Q: The target is a DUF1877 domain-containing protein from Lachnoanaerobaculum, and the binder is a nanobody, with residues numbered sequentially along each chain. No laboratory measurement stands behind what follows: the structures and the binding outcomes alike are computed predictions.
Target sequence: MGIIANYQYLSDKNLKEMKLFYNEAVDDIEDDKDGSDDIEIQLDMDKMWDALHFALTGVGKDDAIENNHLSEAVFGVNSIKSSGEYIAYTQKSKVKDIVLALEDFDIDKALENLSISRFKEANIYPNIWDYEEDADKIREELRTYFQRLRDFYKKILEVNGNVVIIIC
Starting binder sequence: EVQLVESGGGLVQPGGSLRLSCAASGFSIRFADMSWVRQAPGKGLEWVSYIKAFTGTTNYADSVKGRFTISRDNSKNTLYLQMNSLRAEDTASYYCARDKPGGTVPDVWGQGTLVTVSS

Here is the predicted structure of the unmutated complex.
């Protein structure tokens, strides 16, 4: 069993439709779009979303940081109330700031400074932080997922897209 | 108006195949958890298959696993059920259903399409 995070492109039309589907307020979103429903940009973060968030911000999923672009990269800017799963979205106007934060972040330095015991002490999902001898493999995995997350947001910025985040 | 319209049912011999379609309108199926549910004559509802919103992760009842394939085409806003190696016990009305947004209980159903597996 595992809780997996998935990140997907949304056009302006898709975002409006999704907000209507969840009975969310449809703000000043105009469907005057450059975006296309044919664009398929997505990222499967697998189970490493909480660990990467911790590496980026120093806190776990229960303490996500509002108005922090690194925390927003993982958990999105706007959450949607839903039973049983986490759903959030990030409108295109916020994507550039997230890209800049990810580009400025030194993942190698952050991973050098993190010990596996800190993940365990913070109860970071999926709670696999038992042995320091696994540390290099875990650091390499986190570096890989960081690069994929950064590349995902850069692709979204290039197409002027919005993002949906699903953790379930 | 939210609607689901099934099609593709009919009479087929044992071992045959059919593909059911479910055209959705009034919402995008990409955002919805979607199911196929069937009702054999004189019986209750039996869940058949499920496809998860966004990711498209699929699940099947044991009775159809390996024989049936659920899929969707988001560009056509249509859900499918490919039914292979059909058996007499697959005879039923087949319904597509949408789960309530943010929930796990169906809130919209199609009218059903009848599948009869008979020599």
């Amino acid at each position: 069993m595992g809780i997996i995070a998935n990140y997907q492109y949304l056009s302006d039309k898709n975002l409006k439709e999704m907000k209507l589907f969840y009975n969310e307020a449809v703000d000043d979103i105009e469907d005057d779009k450059d975006g296309s429903d044919d664009i398929e940009i997505q990222l499967d973060m697998d189970k490493m979303w909480d660990a990467l968030h911790f590496a980026l911000t120093g806190v776990g999923k229960d303490d996500a940081i509002e108005n922090n672009h690194l925390s927003e990269a993982v958990f999105g800017v706007n959450s949607i109330k839903s039973s049983g799963e986490y759903i959030a979205y990030t409108q295109k106007s916020k994507v550039k700031d997230i890209v800049l934060a990810l580009e400025d972040f030194d993942i190698d330095k952050a991973l050098e400074n993190l010990s596996i015991s800190r993940f365990k002490e913070a109860n970071i999902y999926p709670n696999i932080w038992d042995y320091e001898e696994d540390a290099d493999k875990i650091r390499e995995e986190l570096r890989t997922y960081f690069q994929r997350l950064r590349d995902f947001y850069k692709k979204i910025l290039e197409v002027n897209g919005n993002v949906v985040i699903i953790i379930c | 108006e939210v609607q689901l319209v099934e099609s593709g049912g009919g009479l087929v011999q044992p071992g045959g195949s059919l593909r059911l379609s479910c055209a959705a309108s009034g919402f995008s199926i990409r955002f919805a958890d979607m199911s196929w549910v069937r009702q054999a004559p004189g019986k209750g509802l039996e869940w058949v298959s499920y496809i998860k919103a966004f990711t498209g992760t699929t699940n099947y009842a044991d009775s159809v696993k390996g024989r049936f394939t659920i899929s969707r085409d988001n560009s056509k806003n249509t859900l499918y059920l490919q039914m292979n190696s059909l058996r007499a016990e697959d005879t039923a009305s087949y319904y597509c259903a949408r789960d309530k947004p943010g929930g796990t209980v169906p809130d919209v159903w199609g009218q059903g399409t009848l599948v009869t597996v008979s020599s």
The first candidate combines S28L and F31E in CDR1, F54I in CDR2 and R98N in CDR3. How does it compare with the starting design?

A: It is expected to be a far weaker binder, so the start remains the working design. There, the binder's F31 packs against target residues N14, E17, M18 and F21, while F54 rests on M18, V164 and I166 and its backbone hydrogen-bonds to Q8. R98 packs on F21, and S28 only grazes E17. The model finds no placement of the new candidate it can trust, so its contacts can't be read. One plausible problem is E31, which brings a negative charge near the target's acidic E17, but four changes arrive together and none can be singled out.

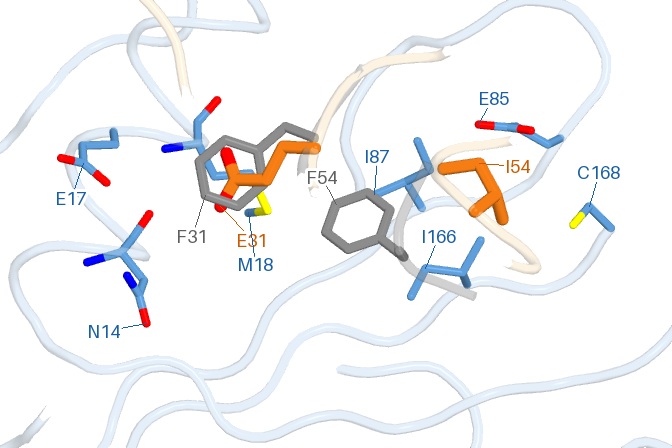
F31E and F54I, with the variant laid onto the earlier design's pose, near target residues N14, E17, M18 and I166; the old side chains are gray, the new ones orange and the target's residues blue. Dashes in these pictures mark polar contacts in a single prediction; the discussion ignores those that don't recur across predictions.

Q: Next come F31I and A32G in CDR1, F54L in CDR2 and D99S in CDR3, all on that same starting design. What happens?

A: Predicted affinity decreases, and the working design stays as it is. I31 still packs on N14 and M18 but no longer on E17 or F21. G32 has only a faint contact with F21, where A32 packs properly, and the unchanged F27 loses F21 too. L54 keeps its backbone hydrogen bond to Q8 and its packing on V164 and I166, but gives up M18. There are gains: S28 hydrogen-bonds to N14 and, through its backbone, to E17; K100 packs on F21; and S99 touches F21 lightly. The likely net cost is lost hydrophobic contact, shared among the changes in a way this candidate can't resolve.

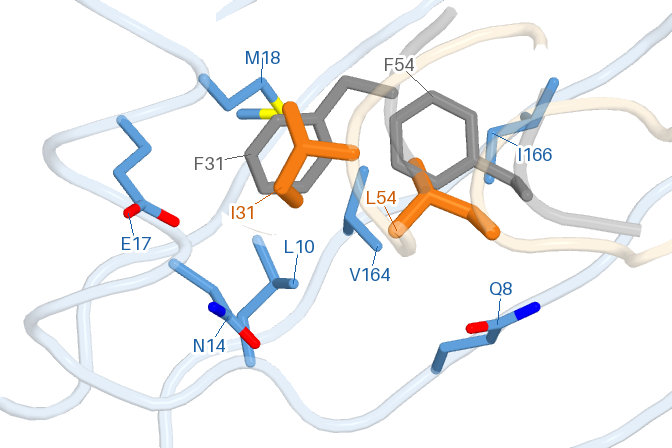
F31I and F54L, with target residues N14, E17, M18, V164 and I166.

Q: What about S28D and F31S in CDR1 with F54Y and T55V in CDR2?

A: This combination is predicted to impair binding severely, and it is not adopted. In the working design F31 and F54 supply broad aromatic packing, and T55 packs on the target's N6. No reliable arrangement emerges for the replacements. Serine is small and polar, so S31 probably can't fill the space that F31 occupies beside M18 and F21. Whether Y54 would be acceptable by itself remains open.

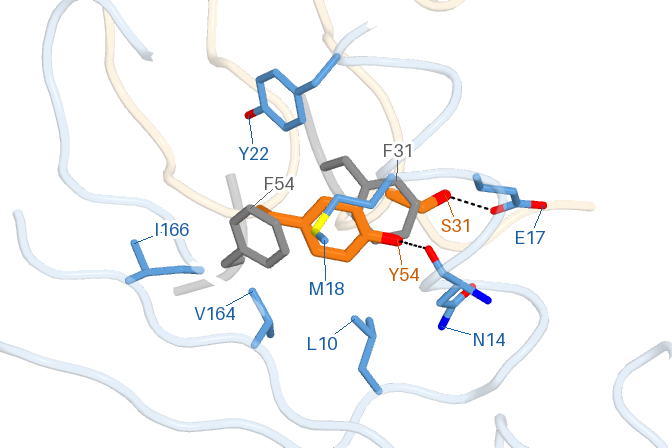
F31S and F54Y, with target residues N14, E17, M18, V164 and I166.

Q: P106L is a single change, late in CDR3. Does it matter?

A: Hardly: predicted affinity is about the same, and the working design keeps P106. Neither the proline nor the leucine has a steady contact with the target. The simplest inference is that this position lies outside the working interface, so swapping one hydrophobic residue for another there changes little.

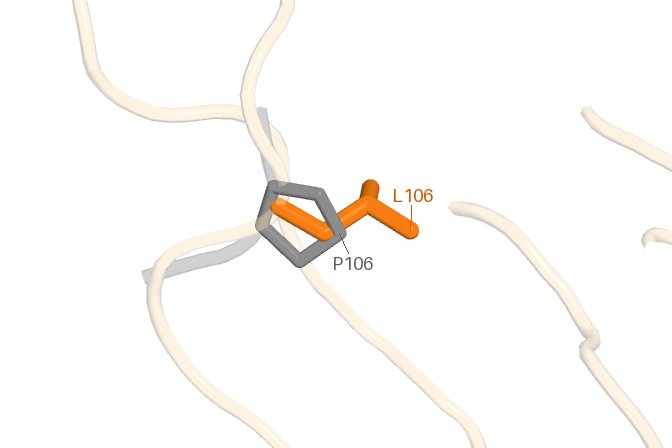
P106L, at a position with no target residue close enough to be drawn.

Q: And A32V alone, in CDR1? It adds only a little bulk.

A: That small addition is expected to make a far weaker binder, so A32 stays. Alanine packs on the target's F21, whereas the valine version has no pose the model can vouch for. Since this is the only change, the predicted loss belongs to it. Valine is just as hydrophobic in character but larger, which suggests that there is little room to spare at this spot.

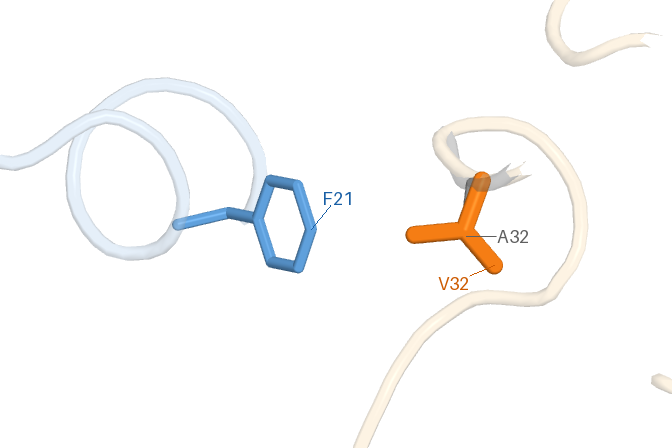
A32V, facing target residue F21.

Q: Now S28D and F31I in CDR1, joined by F54L and T55I in CDR2. Better or worse?

A: Much worse, by prediction, and the working design is unchanged. The starting contacts at stake are F31 with N14, E17, M18 and F21; F54 with Q8, M18, V164 and I166; and T55 with N6. The modelled complex is too uncertain to show what replaces them. D28 may contribute, because it puts a negative charge close to E17, but the other three changes could matter as much.

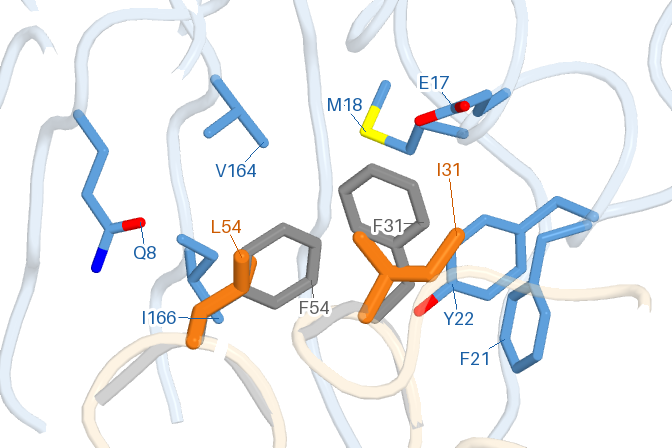
F31I and F54L, with the variant laid onto the earlier design's pose, near target residues E17, M18, F21, V164 and I166.

Q: R30V swaps a charged CDR1 side chain for a hydrophobic one. How does that fare?

A: Predicted affinity decreases sharply, and R30 is retained. The arginine side chain hydrogen-bonds to Q8, to N14 and to the backbone of Y9, all on the target. Valine's side chain can't form hydrogen bonds, so those links have no substitute, which probably explains much of the loss. The model offers no dependable pose for V30, but the change stands alone, so the penalty is its own.

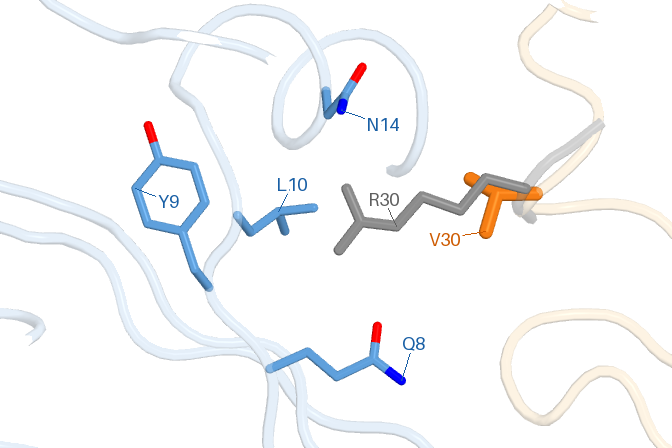
R30V, with target residues Q8, Y9 and N14.

Q: Suppose position 30 stays polar: S28A, R30N and F31V in CDR1, plus R98L in CDR3?

A: This candidate, too, is expected to be a far weaker binder, and nothing from it is kept. Asparagine can hydrogen-bond, but it is shorter than arginine and uncharged, so it may not reach the same partners. F31 and R98 also give up side chains that pack on F21. With the binding mode left unresolved, the damage can't be divided among the four changes.

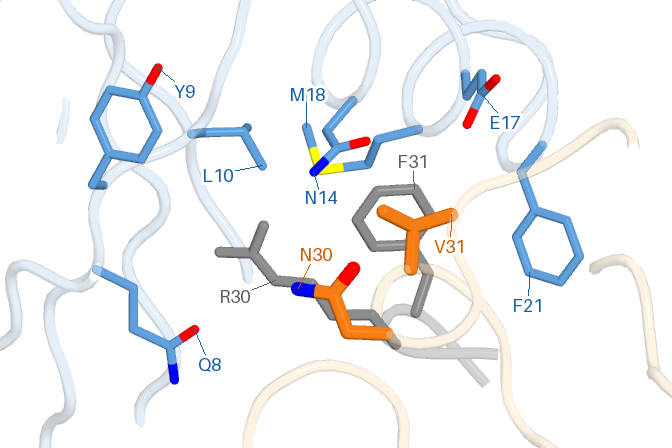
R30N and F31V, with target residues Q8, Y9, N14, M18 and F21.

Q: The next candidate takes S28P in CDR1 with A53G, F54L and T55I in CDR2. What is its outcome?

A: It is predicted to improve binding, and all four changes enter the working design. I55 packs on I4, N6 and C168, where T55 reaches only N6; the larger hydrophobic side chain probably helps. L54 keeps the backbone hydrogen bond to Q8 and the packing on V164 and I166, though it loses M18. P28 brushes E17 and F21, and G53, like A53, has no steady contact. There are costs: F31 loses N14, R98's packing on F21 fades, and D33 sits near E85, a like charge. F54L and T55I also appear in the failed set with S28D and F31I, so that pair doesn't guarantee a gain.

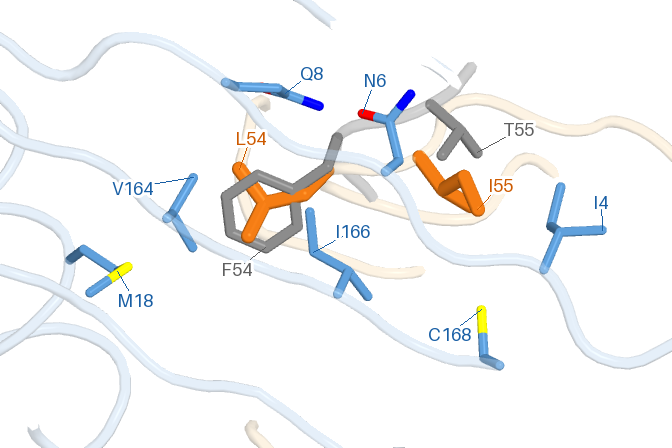
F54L and T55I, with target residues I4, N6, Q8, V164, I166 and C168.

Q: From this new working design, try L54Q alone. Does a polar side chain suit that place?

A: Apparently not: predicted affinity falls steeply, and L54 stays. Q54 hydrogen-bonds to Q8 through its side chain instead of its backbone, and still packs on V164 and I166. Placing a polar amide against those hydrophobic residues is probably unfavorable. The surroundings shift as well. R30 loses its hydrogen bonds to Q8 and the Y9 backbone, and I55 loses I4, while P28 gains packing on F21, and R30 and F31 gain packing on N14.

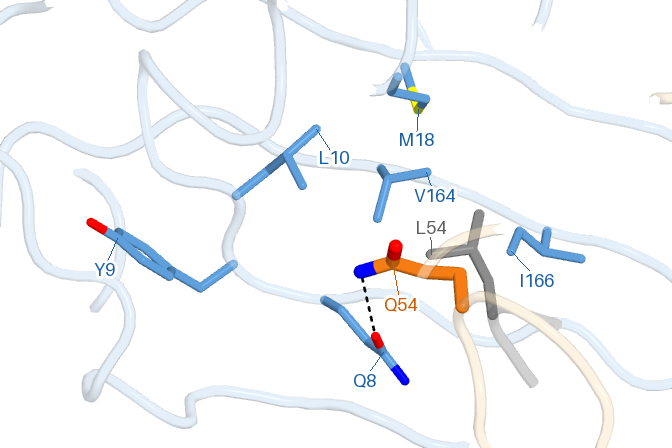
L54Q, with target residues Q8, M18, V164 and I166.

Q: What if F31I, K52I, I55V and G102T are made together, touching all three loops?

A: The set is predicted to impair binding badly, and the working design doesn't change. K52 forms a salt bridge with the target's E85, and isoleucine, having no charge, can't replace it. That is a likely cost, but not the only candidate: F31 packs on L10, E17, M18 and F21, I55 on I4, N6 and C168, and G102 hydrogen-bonds with S83 through its backbone. The new contacts are too uncertain to interpret.

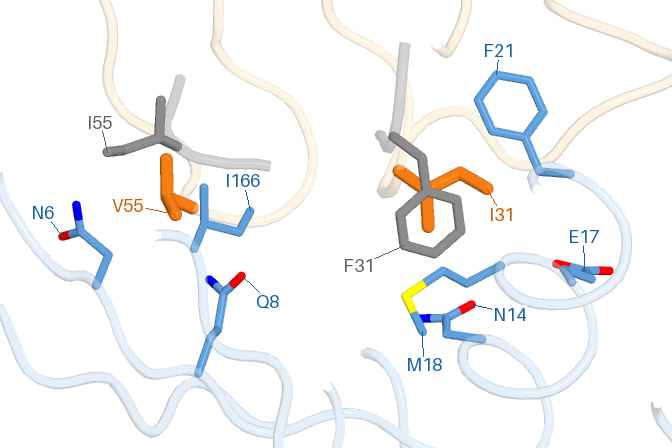
F31I and I55V, with target residues N6, E17, M18, F21 and I166.

Q: Now F27Y, F31P, K52S and G102N?

A: Again a far weaker binder is expected, and the four changes are dropped. Serine is polar but uncharged, so S52, like I52, can't maintain the salt bridge to E85. P31 also takes away an aromatic ring that packs on four target residues, F27 normally packs on F21, and G102 bonds with S83. No trustworthy pose shows which of these losses dominates.

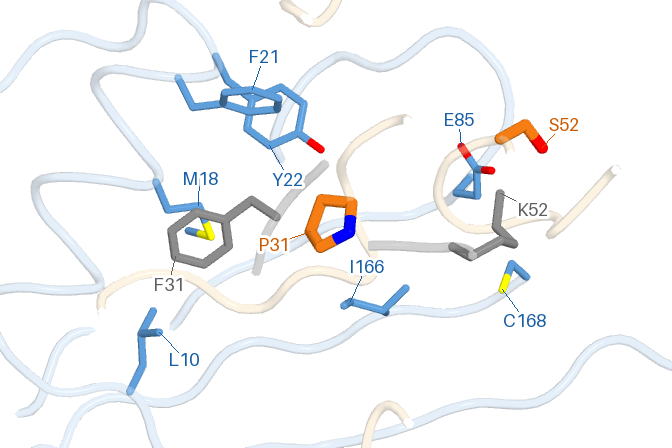
F31P and K52S, with target residues L10, M18, F21, E85 and C168.

Q: I29L, R30F and F31I in CDR1 come with I55T in CDR2. Does an aromatic residue at position 30 help?

A: There is no sign of it; predicted affinity drops by a large margin, and the working design stands. Phenylalanine's side chain, like valine's, can't supply R30's hydrogen bonds to Q8, N14 and the Y9 backbone, which is a probable weakness. I55T also returns a smaller, more polar residue to a place where I55 packs on I4, N6 and C168. I29 has no steady target contact. The model settles on no clear pose, so the shares remain unknown.

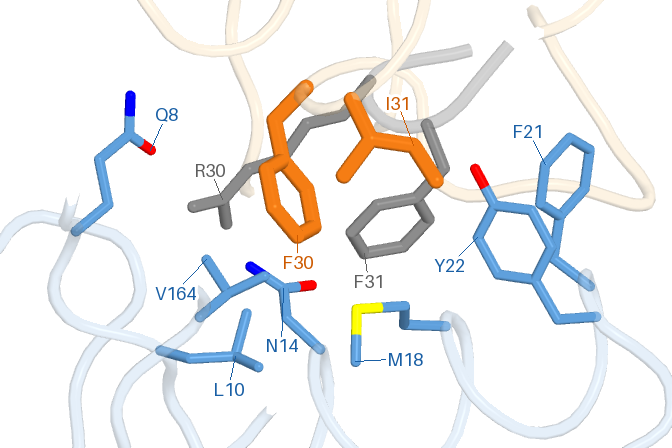
R30F and F31I, with target residues Q8, N14, M18 and F21.

Q: How about F27Y and A32S in CDR1 with R98H and G102A in CDR3?

A: It is expected to bind far more weakly, so none of these is carried forward. Here the contacts can be read. Y27 still packs on F21, but S32 only skims it, and H98 loses R98's already light touch. A102 keeps a slight contact with S83 but neither of G102's backbone hydrogen bonds to it. Losing those bonds is probably important, though the changes aren't separated. The uneasy closeness of D33 and E85 disappears, without rescuing the candidate.

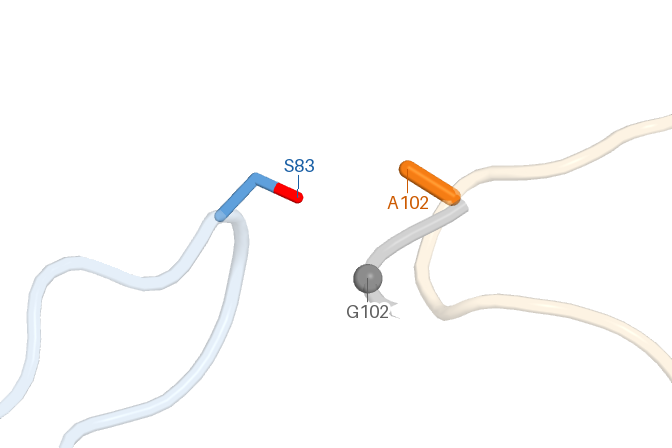
G102A, with the old binder laid onto the new pose, near target residue S83.

Q: Next door, G103S is tried alone. Any effect?

A: Essentially none: predicted affinity is about the same, and the working design keeps G103. Both glycine and serine make only a marginal contact with the target's S83. A small polar addition seems tolerated here, probably because the position carries little of the interface.

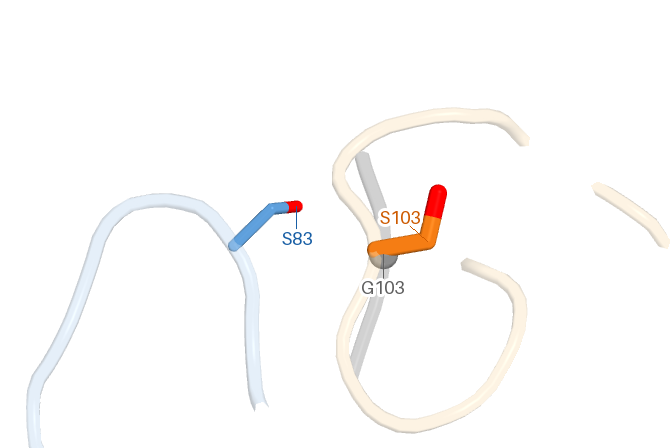
G103S, near target residue S83.

Q: And P101S, also alone in CDR3?

A: This one is predicted to impair binding, though less drastically than many others, and P101 remains. The proline packs on F21 and Y22, while S101 merely touches S83. Serine is smaller and more polar, so it probably makes a poor partner for those two aromatic residues. The unchanged G102 also loses its backbone hydrogen bonds to S83, and P28's new packing on F21 doesn't make up the difference.

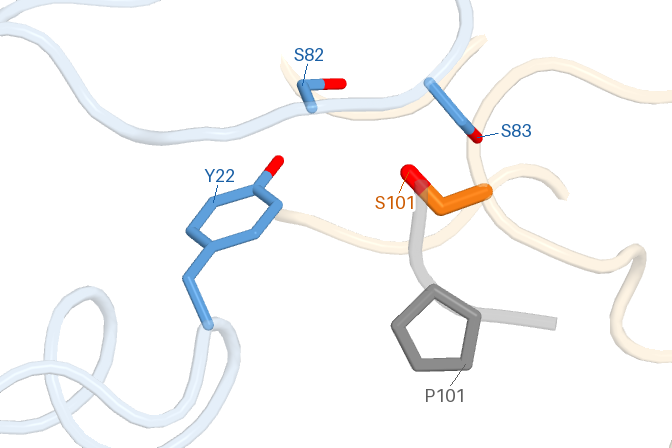
P101S, with the old binder laid onto the new pose, near target residues Y22, S82 and S83.

Q: Back to position 54, with L54W as the only change. Does such a large side chain fit?

A: It seems to: predicted affinity increases, and W54 joins the working design. Like L54, it packs on V164 and I166 and keeps the backbone hydrogen bond to Q8. It adds packing on L10 and M18 and a side-chain hydrogen bond to Y22. Tryptophan's large aromatic surface, with one polar group, probably suits this mixed patch. R98 packs on F21 again, while I55 loses C168.

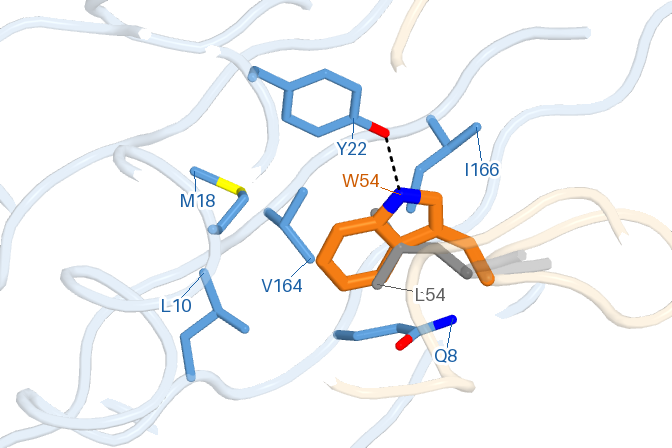
L54W, with target residues Q8, L10, M18, Y22, V164 and I166.

Q: Which design is the best overall, and what does it carry?

A: It is the working design with W54, which differs from the start by S28P, A53G, F54W and T55I. It is predicted to bind far more strongly than the start, with moderate confidence in the modelled interface.
Final binder sequence: EVQLVESGGGLVQPGGSLRLSCAASGFPIRFADMSWVRQAPGKGLEWVSYIKGWIGTTNYADSVKGRFTISRDNSKNTLYLQMNSLRAEDTASYYCARDKPGGTVPDVWGQGTLVTVSS

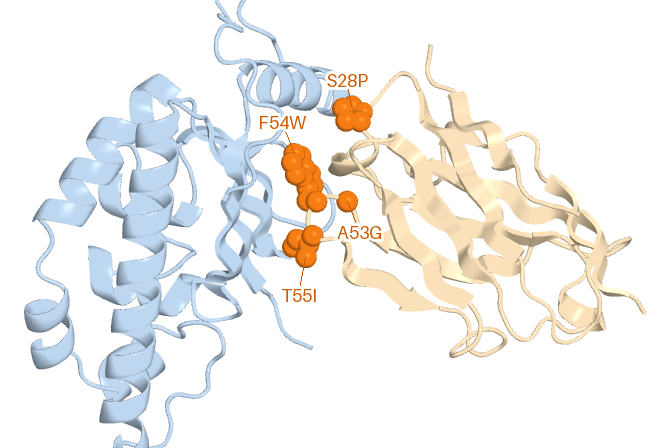
The whole final complex, with the target pale blue, the binder pale orange and the side chains that differ from the start, P28, G53, W54 and I55, as orange spheres.

Q: So what does this target want from a binder?

A: The predictions favor a large hydrophobic side chain at position 54, over L10, M18, V164 and I166. Tryptophan does best, and glutamine alone is strongly disfavored. Beside it, isoleucine at 55 looks useful against I4 and N6, but it appears in both a failed and a successful combination.

Position 30 favors arginine, whose side chain bonds with Q8, N14 and the Y9 backbone. Valine alone is heavily penalized, and asparagine and phenylalanine fail in mixed sets.

Around F21, the predictions favor a small alanine at 32, since valine alone is costly, and proline at 101 rather than serine. F31 looks worth keeping: every set that replaces it does worse, though it is never changed alone. The same caution covers K52, the positively charged partner of E85, and G102, whose backbone bonds with S83.

Avoid adding negative charge near E17, a sensible precaution that no single change tests. Positions 103 and 106 tolerate the one substitution tried at each, so they offer little to gain by those routes. The unresolved weak point is D33, close to the like-charged E85 and never varied here.